The starting design is a 76-residue minibinder that lays its third strand alongside a strand of its target and rests its first helix against a target helix. The target is S-adenosylmethionine decarboxylase proenzyme from Nitrososphaerota.

Target sequence: MVWHHLMLDLYGCKLETLGDKSLARRIFKDLSRIIDLRMITEPVIIYYSGERDSSSGEGVSGFVIVAESHLSIHTDLRTNFASIDVYSCKEFDAEVVERYLIKVFGAERVERRFFLRGLKRSEVKSEVERQ

Starting binder: GEPKSPEEAVRQAVAKARRIFADFDFTVVEAALKNREGEAEVPITLQRPDGSRLVYEFQDEAVQKFLGKEKTLRFN

Structure prediction before any mutation:
Amino acid sequence: MVWHHLMLDLYGCKLETLGDKSLARRIFKDLSRIIDLRMITEPVIIYYSGERDSSSGEGVSGFVIVAESHLSIHTDLRTNFASIDVYSCKEFDAEVVERYLIKVFGAERVERRFFLRGLKRSEVKSEVERQ
Amino acid sequence: GEPKSPEEAVRQAVAKARRIFADFDFTVVEAALKNREGEAEVPITLQRPDGSRLVYEFQDEAVQKFLGKEKTLRFN
């Protein structure tokens, strides 16, 4: 078993999508339905506004635990940016997820990373075997 | 499968971008394997009929083995 990690960085997003907590909640529900993941917690979603002159940003930050790991969204209104993680031990159709998210945010530029994680777990001997 | 050359990596990334953007009226005009800040990436430039452009940058683990290599494909 390995973990599948899709990371999307979206630029040039529609401003109205970046400060909307209700949209973030809907995205978590839609993603869970689209790739057949089960949310096992309520999403945690906050609107964060730093100090007026701060470069710490302003936007929505949210995550949800799914049975297979987690989903997360972080936006930055000042740079029209959204960062999304889909992290799951269950295989999923990354291209469908990408198409959905690009359309929702209206992104003009996309950075995409996909990694498999936990590849060396089969090399770890259990403590029981050492006894 | 896994790409075996820089050109194969670029062509596979283009194929993925074409599937992702199939319902968006885009055409791929250029794709390249490049290096930026110690990472390999495949930036793909897509264009609408009105001339507006989108850049989709493919930075997956699978392309990192080509760090230090470069390849550019251009399309009509």

All structures and binding changes here come from computational prediction, and none is measured.

Binder Val55, Glu57 and Gln59 pair through backbone hydrogen bonds with target Val110 and Arg112, while binder Arg19, Ile20 and Phe21 meet the target helix at Glu95, Glu98, Arg99 and Ile102. The site is rich in charges of both signs. Substitutions always refer to the binder, and residues numbered 95 and above belong to the target. Each candidate is built on and compared with the best design so far, called the parent.

When you put Lys16Arg/Leu54Tyr into the binder, predicted affinity falls sharply. In the parent, Lys16 on the first helix sits near the like charge of target Arg112, and Leu54 on the third strand rests against target Glu108. Arginine keeps that positive charge and tyrosine adds bulk, but the candidate cannot be placed reliably on the target, and this pair alone cannot apportion the blame.

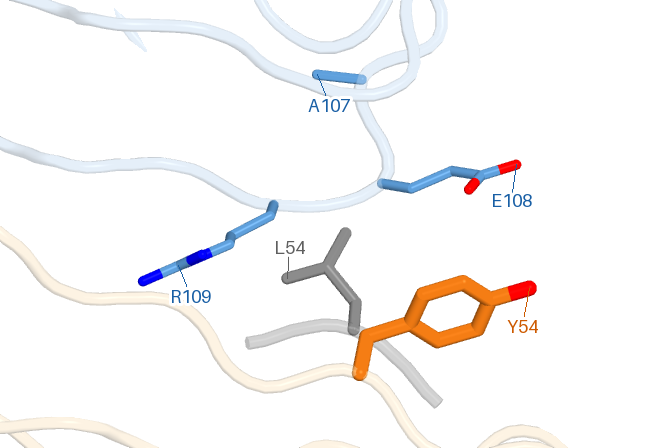
Leu54Tyr laid onto the parent's pose near target Ala107, Glu108 and Arg109, with the old side chain gray, the new one orange and target residues blue. The close-ups each come from a single predicted structure, whose polar contacts are dashed; the text follows the consensus of the predictions, so the two can differ.

After Asp23Ala/Arg36Asn, the binder is expected to roughly match the parent in affinity, and the parent stays. Loop residue Asp23 gives up a glancing contact with target Arg99. Arg36, on the first strand, loses a salt bridge to target Glu111 but also escapes the nearby positive charge of Arg109, so the effects may offset each other.

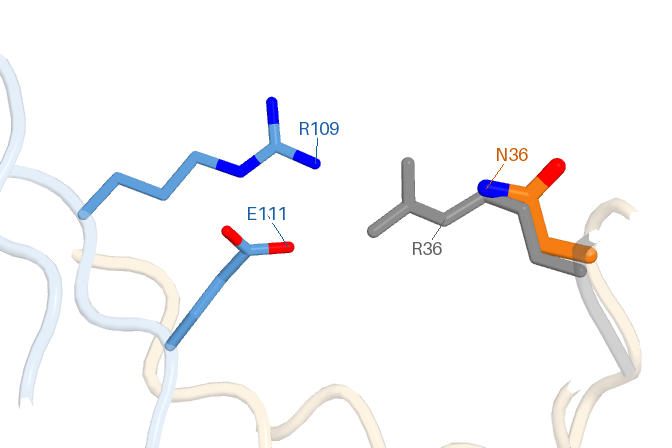
Arg36Asn with target Arg109 and Glu111.

The binder bearing Asp23Gly/Glu39Gln/Gln59Glu/Glu61Phe is predicted to engage the target far less tightly than the parent does. In the parent, Glu39 on the second strand forms a salt bridge with target Arg113. In the loop after the third strand, Gln59 hydrogen-bonds to target Glu111 and Arg113, and Glu61 lies against Phe115. Removing a charge pair and placing an acid beside Glu111 could both hurt, but with four substitutions and no dependable pose, the cause remains open.

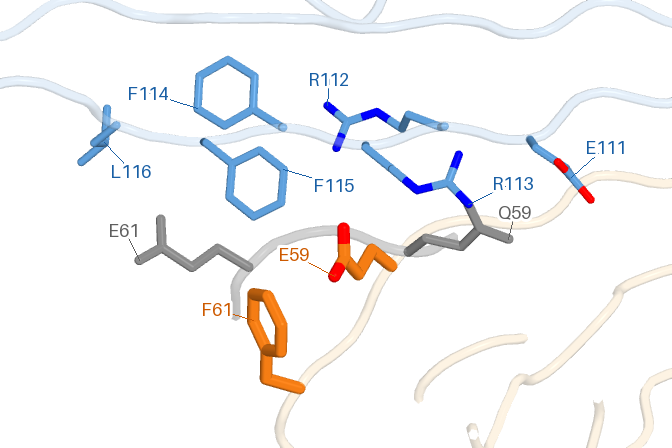
Gln59Glu/Glu61Phe beside the target stretch from Glu111 to Leu116.

From what the model says, Phe21Trp likely diminishes binding. Phe21, on the first helix, makes a hydrophobic contact with target Ile102. The larger indole ring may not fit the same space, although the candidate's placement is too uncertain to show this.

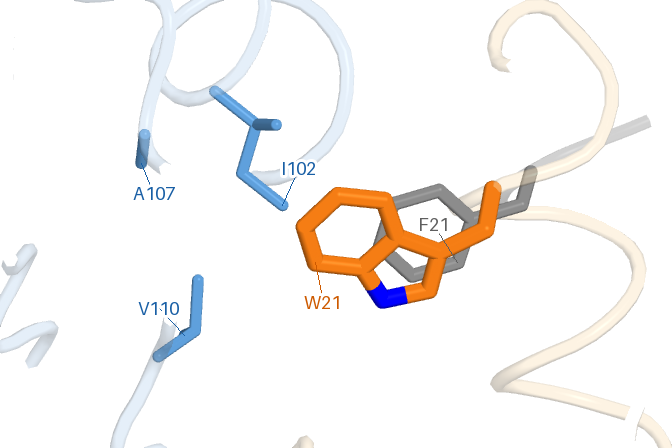
Phe21Trp with target Ile102, Ala107 and Val110.

For Leu54Tyr on its own, the computed verdict is strongly unfavorable. Where the parent sets leucine against target Glu108, this candidate has no trustworthy pose, so contacts cannot explain the loss. It does show that, in this parent, the tyrosine is enough to cause a large predicted drop without Lys16Arg.

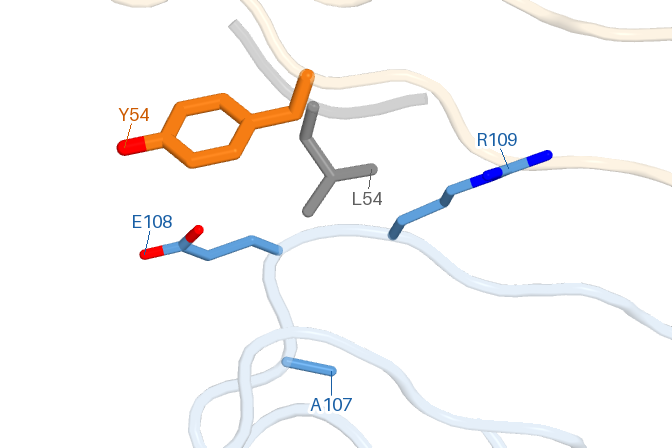
Leu54Tyr laid onto the parent's pose, with target Ala107, Glu108 and Arg109.

With Lys16Thr in place, the target is predicted to be engaged better than by the parent. Lysine holds a positive charge near target Arg112, whereas the short, neutral threonine settles against target Glu95. Relief of repulsion and the new contact probably both contribute. This candidate becomes the parent.

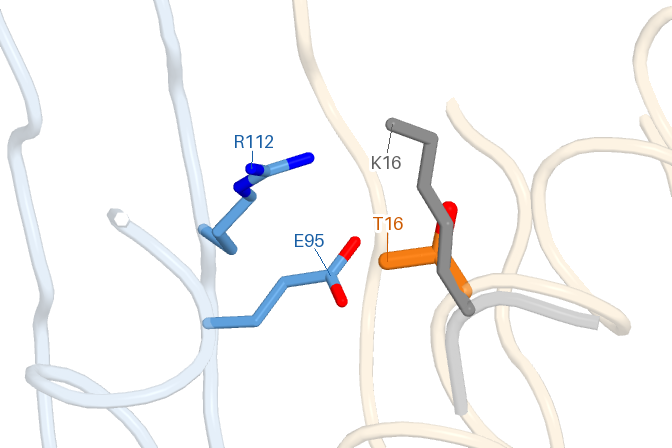
Lys16Thr with target Glu95 and Arg112.

When you put Ile20Val/Phe24Arg into that parent, predicted affinity rises. Valine keeps the helix's contacts with target Glu95 and Glu98 and its backbone hydrogen bond to Arg99, though it no longer packs against that arginine. In the following loop, Phe24 had also leaned on Arg99, while Arg24 only grazes target Ile102.

The gains appear elsewhere: binder Asp23 now lies against Arg99 and forms a salt bridge with target Lys103, and binder Tyr56 adds a hydrogen bond to target Arg112. The pair may help by letting other residues seat better, though neither substitution can be credited alone. Both are carried forward.

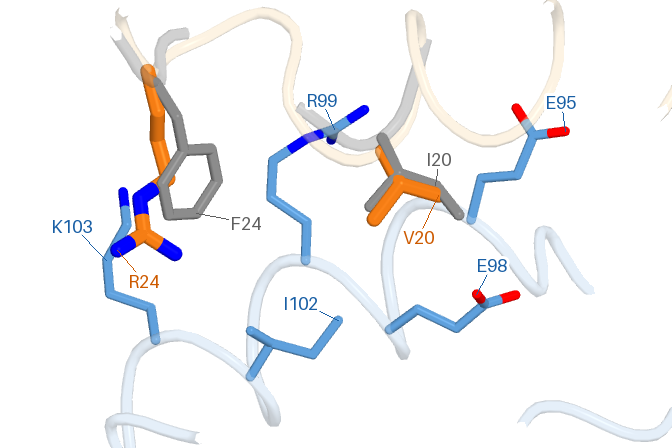
Ile20Val/Phe24Arg with target Glu95, Glu98, Arg99, Ile102 and Lys103.

After Arg24Phe/Phe26Val/Glu57Ile/Phe58Ile, the binder shows a computed gain in affinity over the parent. The restored Phe24 now rests on target Ile102 and Lys103, while loop position 26 has no lasting target contact before or after. On the third strand, Ile57 keeps the backbone pairing and the packing against target Glu111. It gives up a salt bridge to Arg109 but also removes a negative charge from beside Glu111. Ile58 makes only light contact with target Arg112, where phenylalanine had packed.

Around them, binder Val55 gains a backbone hydrogen bond with target Glu108, Tyr56 packs against Glu98, and Glu41 is no longer close to Glu111. Binder Asp23 loses its packing on Arg99, and Gln59 its hydrogen bond to Glu111. Less repulsion and longer strand pairing plausibly outweigh the losses, but the credit belongs to the set, which becomes the parent.

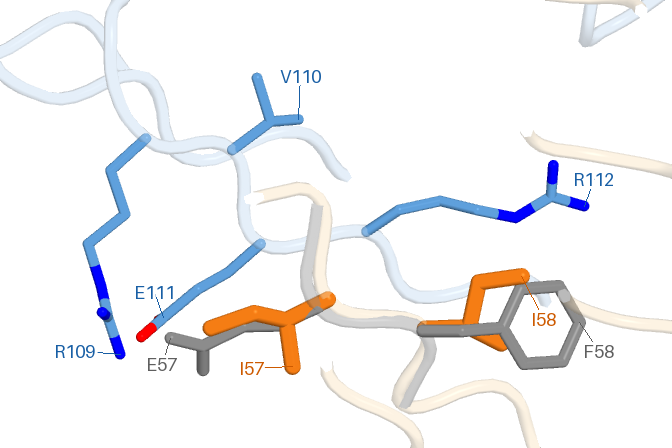
Glu57Ile/Phe58Ile with target Arg109, Val110, Glu111 and Arg112.

The binder bearing Val20Asn is modelled as engaging the target less tightly than the parent does. Asparagine hydrogen-bonds to target Glu98 and contacts Arg99, but valine's packing on Glu95 and Glu98 disappears. So do the backbone hydrogen bonds from binder positions 19 and 20 to Arg99, and the packing of Tyr56 on Glu98. Charged side chains have nonpolar stems, and these seem better served by a hydrophobic partner than by a new polar bond.

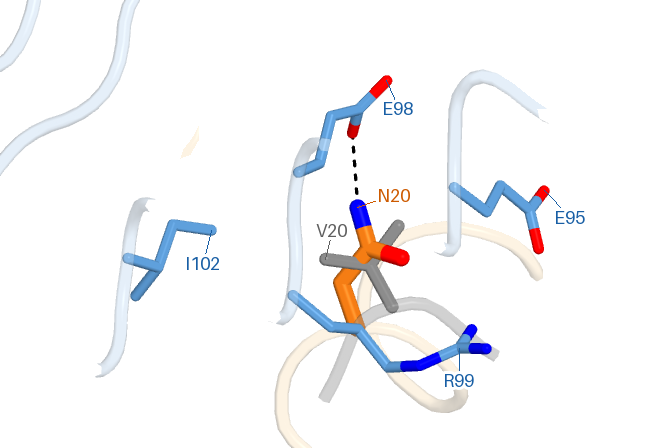
Val20Asn with target Glu95, Glu98, Arg99 and Ile102.

According to the model, Arg53Asn likely has little effect on binding. Either side chain at this third-strand position merely brushes target Glu108, which suggests that the arginine's charge contributes little. The parent is kept.

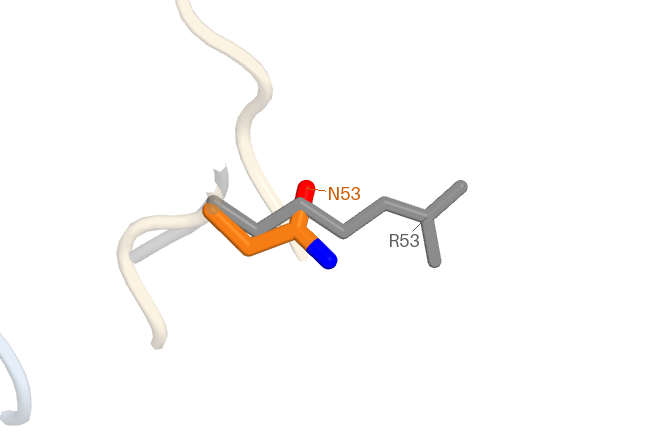
Arg53Asn, with no target residue near enough to be drawn.

For Asp60Trp, the predicted effect on binding is unfavorable. Loop residue Asp60 packs against target Arg112 and Phe114, forms a salt bridge with the former and hydrogen-bonds to the backbone of the latter. Tryptophan only skims Phe114 and Phe115. The binder also loses the salt bridge from Glu39 to target Arg113, along with Tyr56's packing on Glu98 and hydrogen bond to Arg112. A large ring apparently cannot replace a small, well-placed carboxylate.

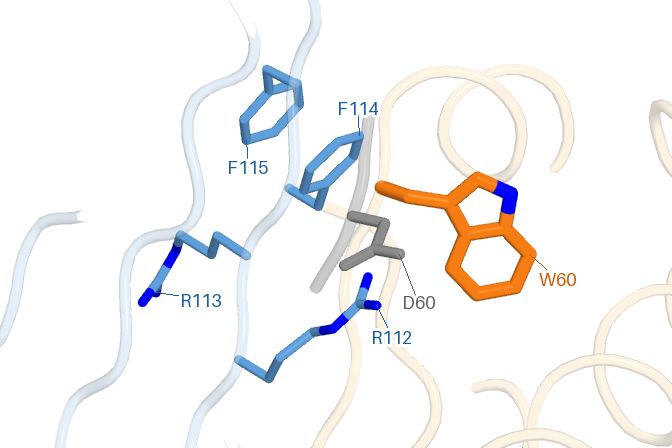
Asp60Trp with target Arg112, Arg113, Phe114 and Phe115.

With Val55Thr/Gln59Glu in place, predicted engagement of the target is worse than the parent's. Thr55 preserves the backbone bonds to target Glu108 and Val110. Glu59 forms a salt bridge with target Arg113, but it also brings a negative charge close to Glu111, and binder Arg36 loses its salt bridge to that residue. The contacts point toward position 59, although the two substitutions are not separated here.

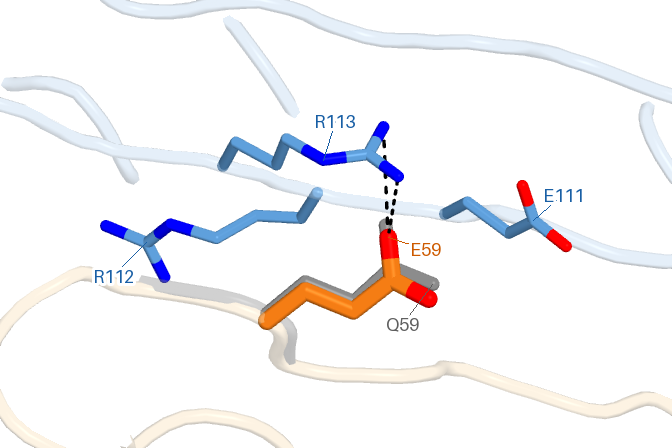
Gln59Glu with target Glu111, Arg112 and Arg113.

When you put Arg36Ala into the binder, computed affinity falls steeply. Alanine makes no stable target contact, so the salt bridge to target Glu111 goes, as does the proximity to Arg109. Recall that Arg36Asn, together with Asp23Ala, removes the same contacts from the starting design at little predicted cost. The bridge may matter more now that binder Glu57 is gone, or alanine and asparagine may affect the binder differently. The contacts do not settle this.

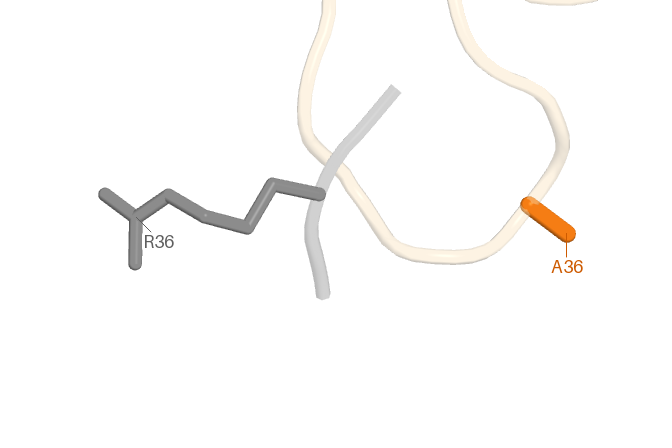
Arg36Ala, with the parent laid onto the candidate's pose and no target residue near enough to be drawn.

After Ala40Pro/Leu54Ile, predicted affinity is about level with that of the parent, which stays. Position 40, on the second strand, has no persistent target contact with either residue. Ile54 touches target Ala107 and Glu108 lightly, where leucine packs against Glu108. The salt bridge from binder Glu39 to target Arg113 also disappears, suggesting that it is dispensable in this setting.

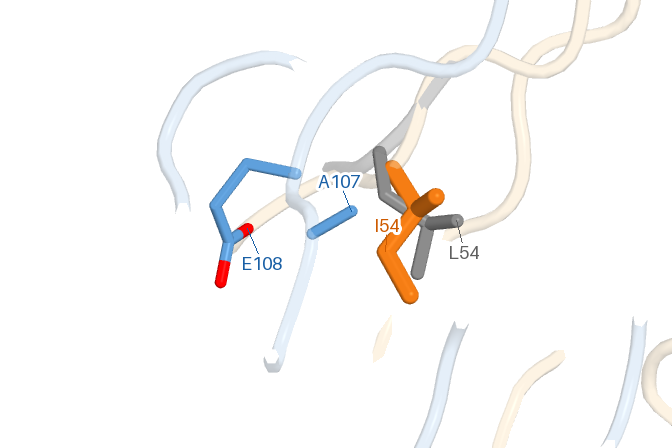
Leu54Ile with target Ala107 and Glu108.

The binder bearing Leu54Lys/Asp60Gln is expected to hold the target far less tightly than the parent does. Lysine might in principle pair with target Glu108, but no reliable pose emerges to show it. Glutamine removes the charge with which Asp60 pairs to target Arg112. That explanation agrees with Asp60Trp, though the lysine may share the blame.

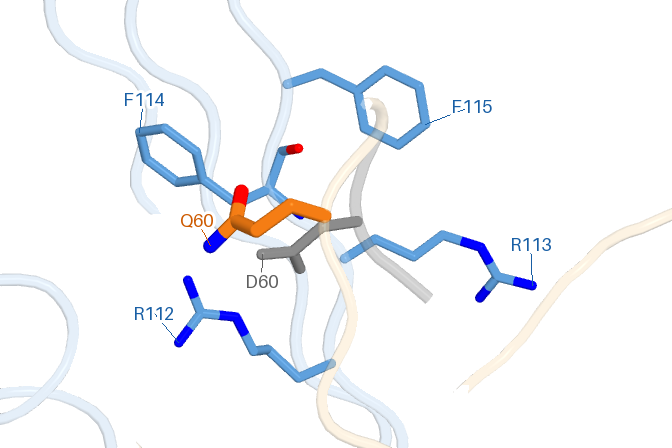
Asp60Gln laid onto the parent's pose, with target Arg112, Arg113, Phe114 and Phe115.

From what the model says, Leu54Tyr in the present parent likely leaves binding about unchanged, and it is not carried forward. Tyrosine lies against target Ala107 as well as Glu108, leucine's partner. The same substitution is very costly in the starting design, so tolerance depends on the rest of the binder. Perhaps the extended strand pairing now steadies this end of the interface.

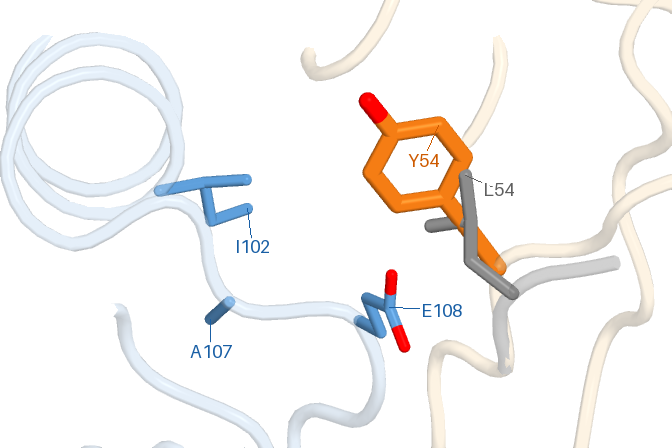
Leu54Tyr with target Ile102, Ala107 and Glu108.

For Asn35Gln/Asp50Ser/Leu54Ile/Val55Thr, the prediction is no appreciable effect, and the parent stays. Position 35 on the first strand and loop position 50 make no sustained target contact. Ile54 again grazes target Ala107 and Glu108, Thr55 keeps the backbone pairing, and binder Asp23 regains its packing on target Arg99. Threonine's acceptance here adds to the suspicion that Gln59Glu causes the loss in Val55Thr/Gln59Glu.

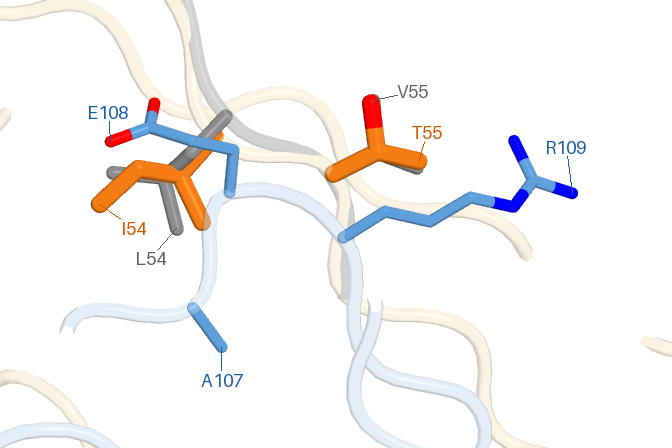
Leu54Ile/Val55Thr with target Ala107, Glu108 and Arg109.

The best design overall carries Lys16Thr/Ile20Val/Phe26Val/Glu57Ile/Phe58Ile, with position 24 back at its original phenylalanine. It is predicted to bind far better than the start, and its interface is modelled with confidence.

Its sequence is: GEPKSPEEAVRQAVATARRVFADFDVTVVEAALKNREGEAEVPITLQRPDGSRLVYIIQDEAVQKFLGKEKTLRFN

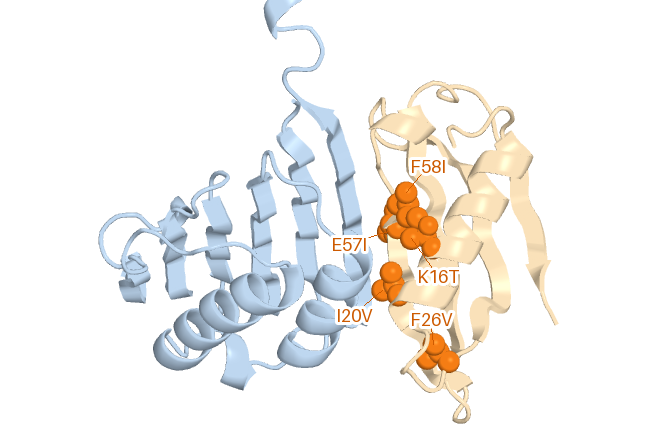
The whole final complex, with the target pale blue, the binder pale orange and the side chains that differ from the start as orange spheres.

Against this target, the predictions favor a binder whose backbone at positions 55, 57, 59 and 61 pairs with the target strand from Glu108 to Phe114, with Tyr56 reaching both that strand and the target helix. Along the strand, they favor a small acid at binder position 60 for target Arg112, and arginine at 36 for Glu111, at least in the best design. Uncharged residues at 57 and 59 also appear to suit Glu111, though that evidence comes from combined substitutions. Against the target helix, they favor a small neutral residue at binder position 16, a compact hydrophobic one at 20 and phenylalanine at 21. The best design also sets Phe24 against target Ile102 and pairs Asp23 with Lys103.

The predictions disfavor a positive charge at binder position 16, asparagine at 20, tryptophan at 21 or 60, alanine at 36 and probably an acid at 59. Position 53 and the side chain at 55 appear more forgiving, while a bulky residue at 54 is tolerated in one parent and costly in another, so it needs judging afresh in each design.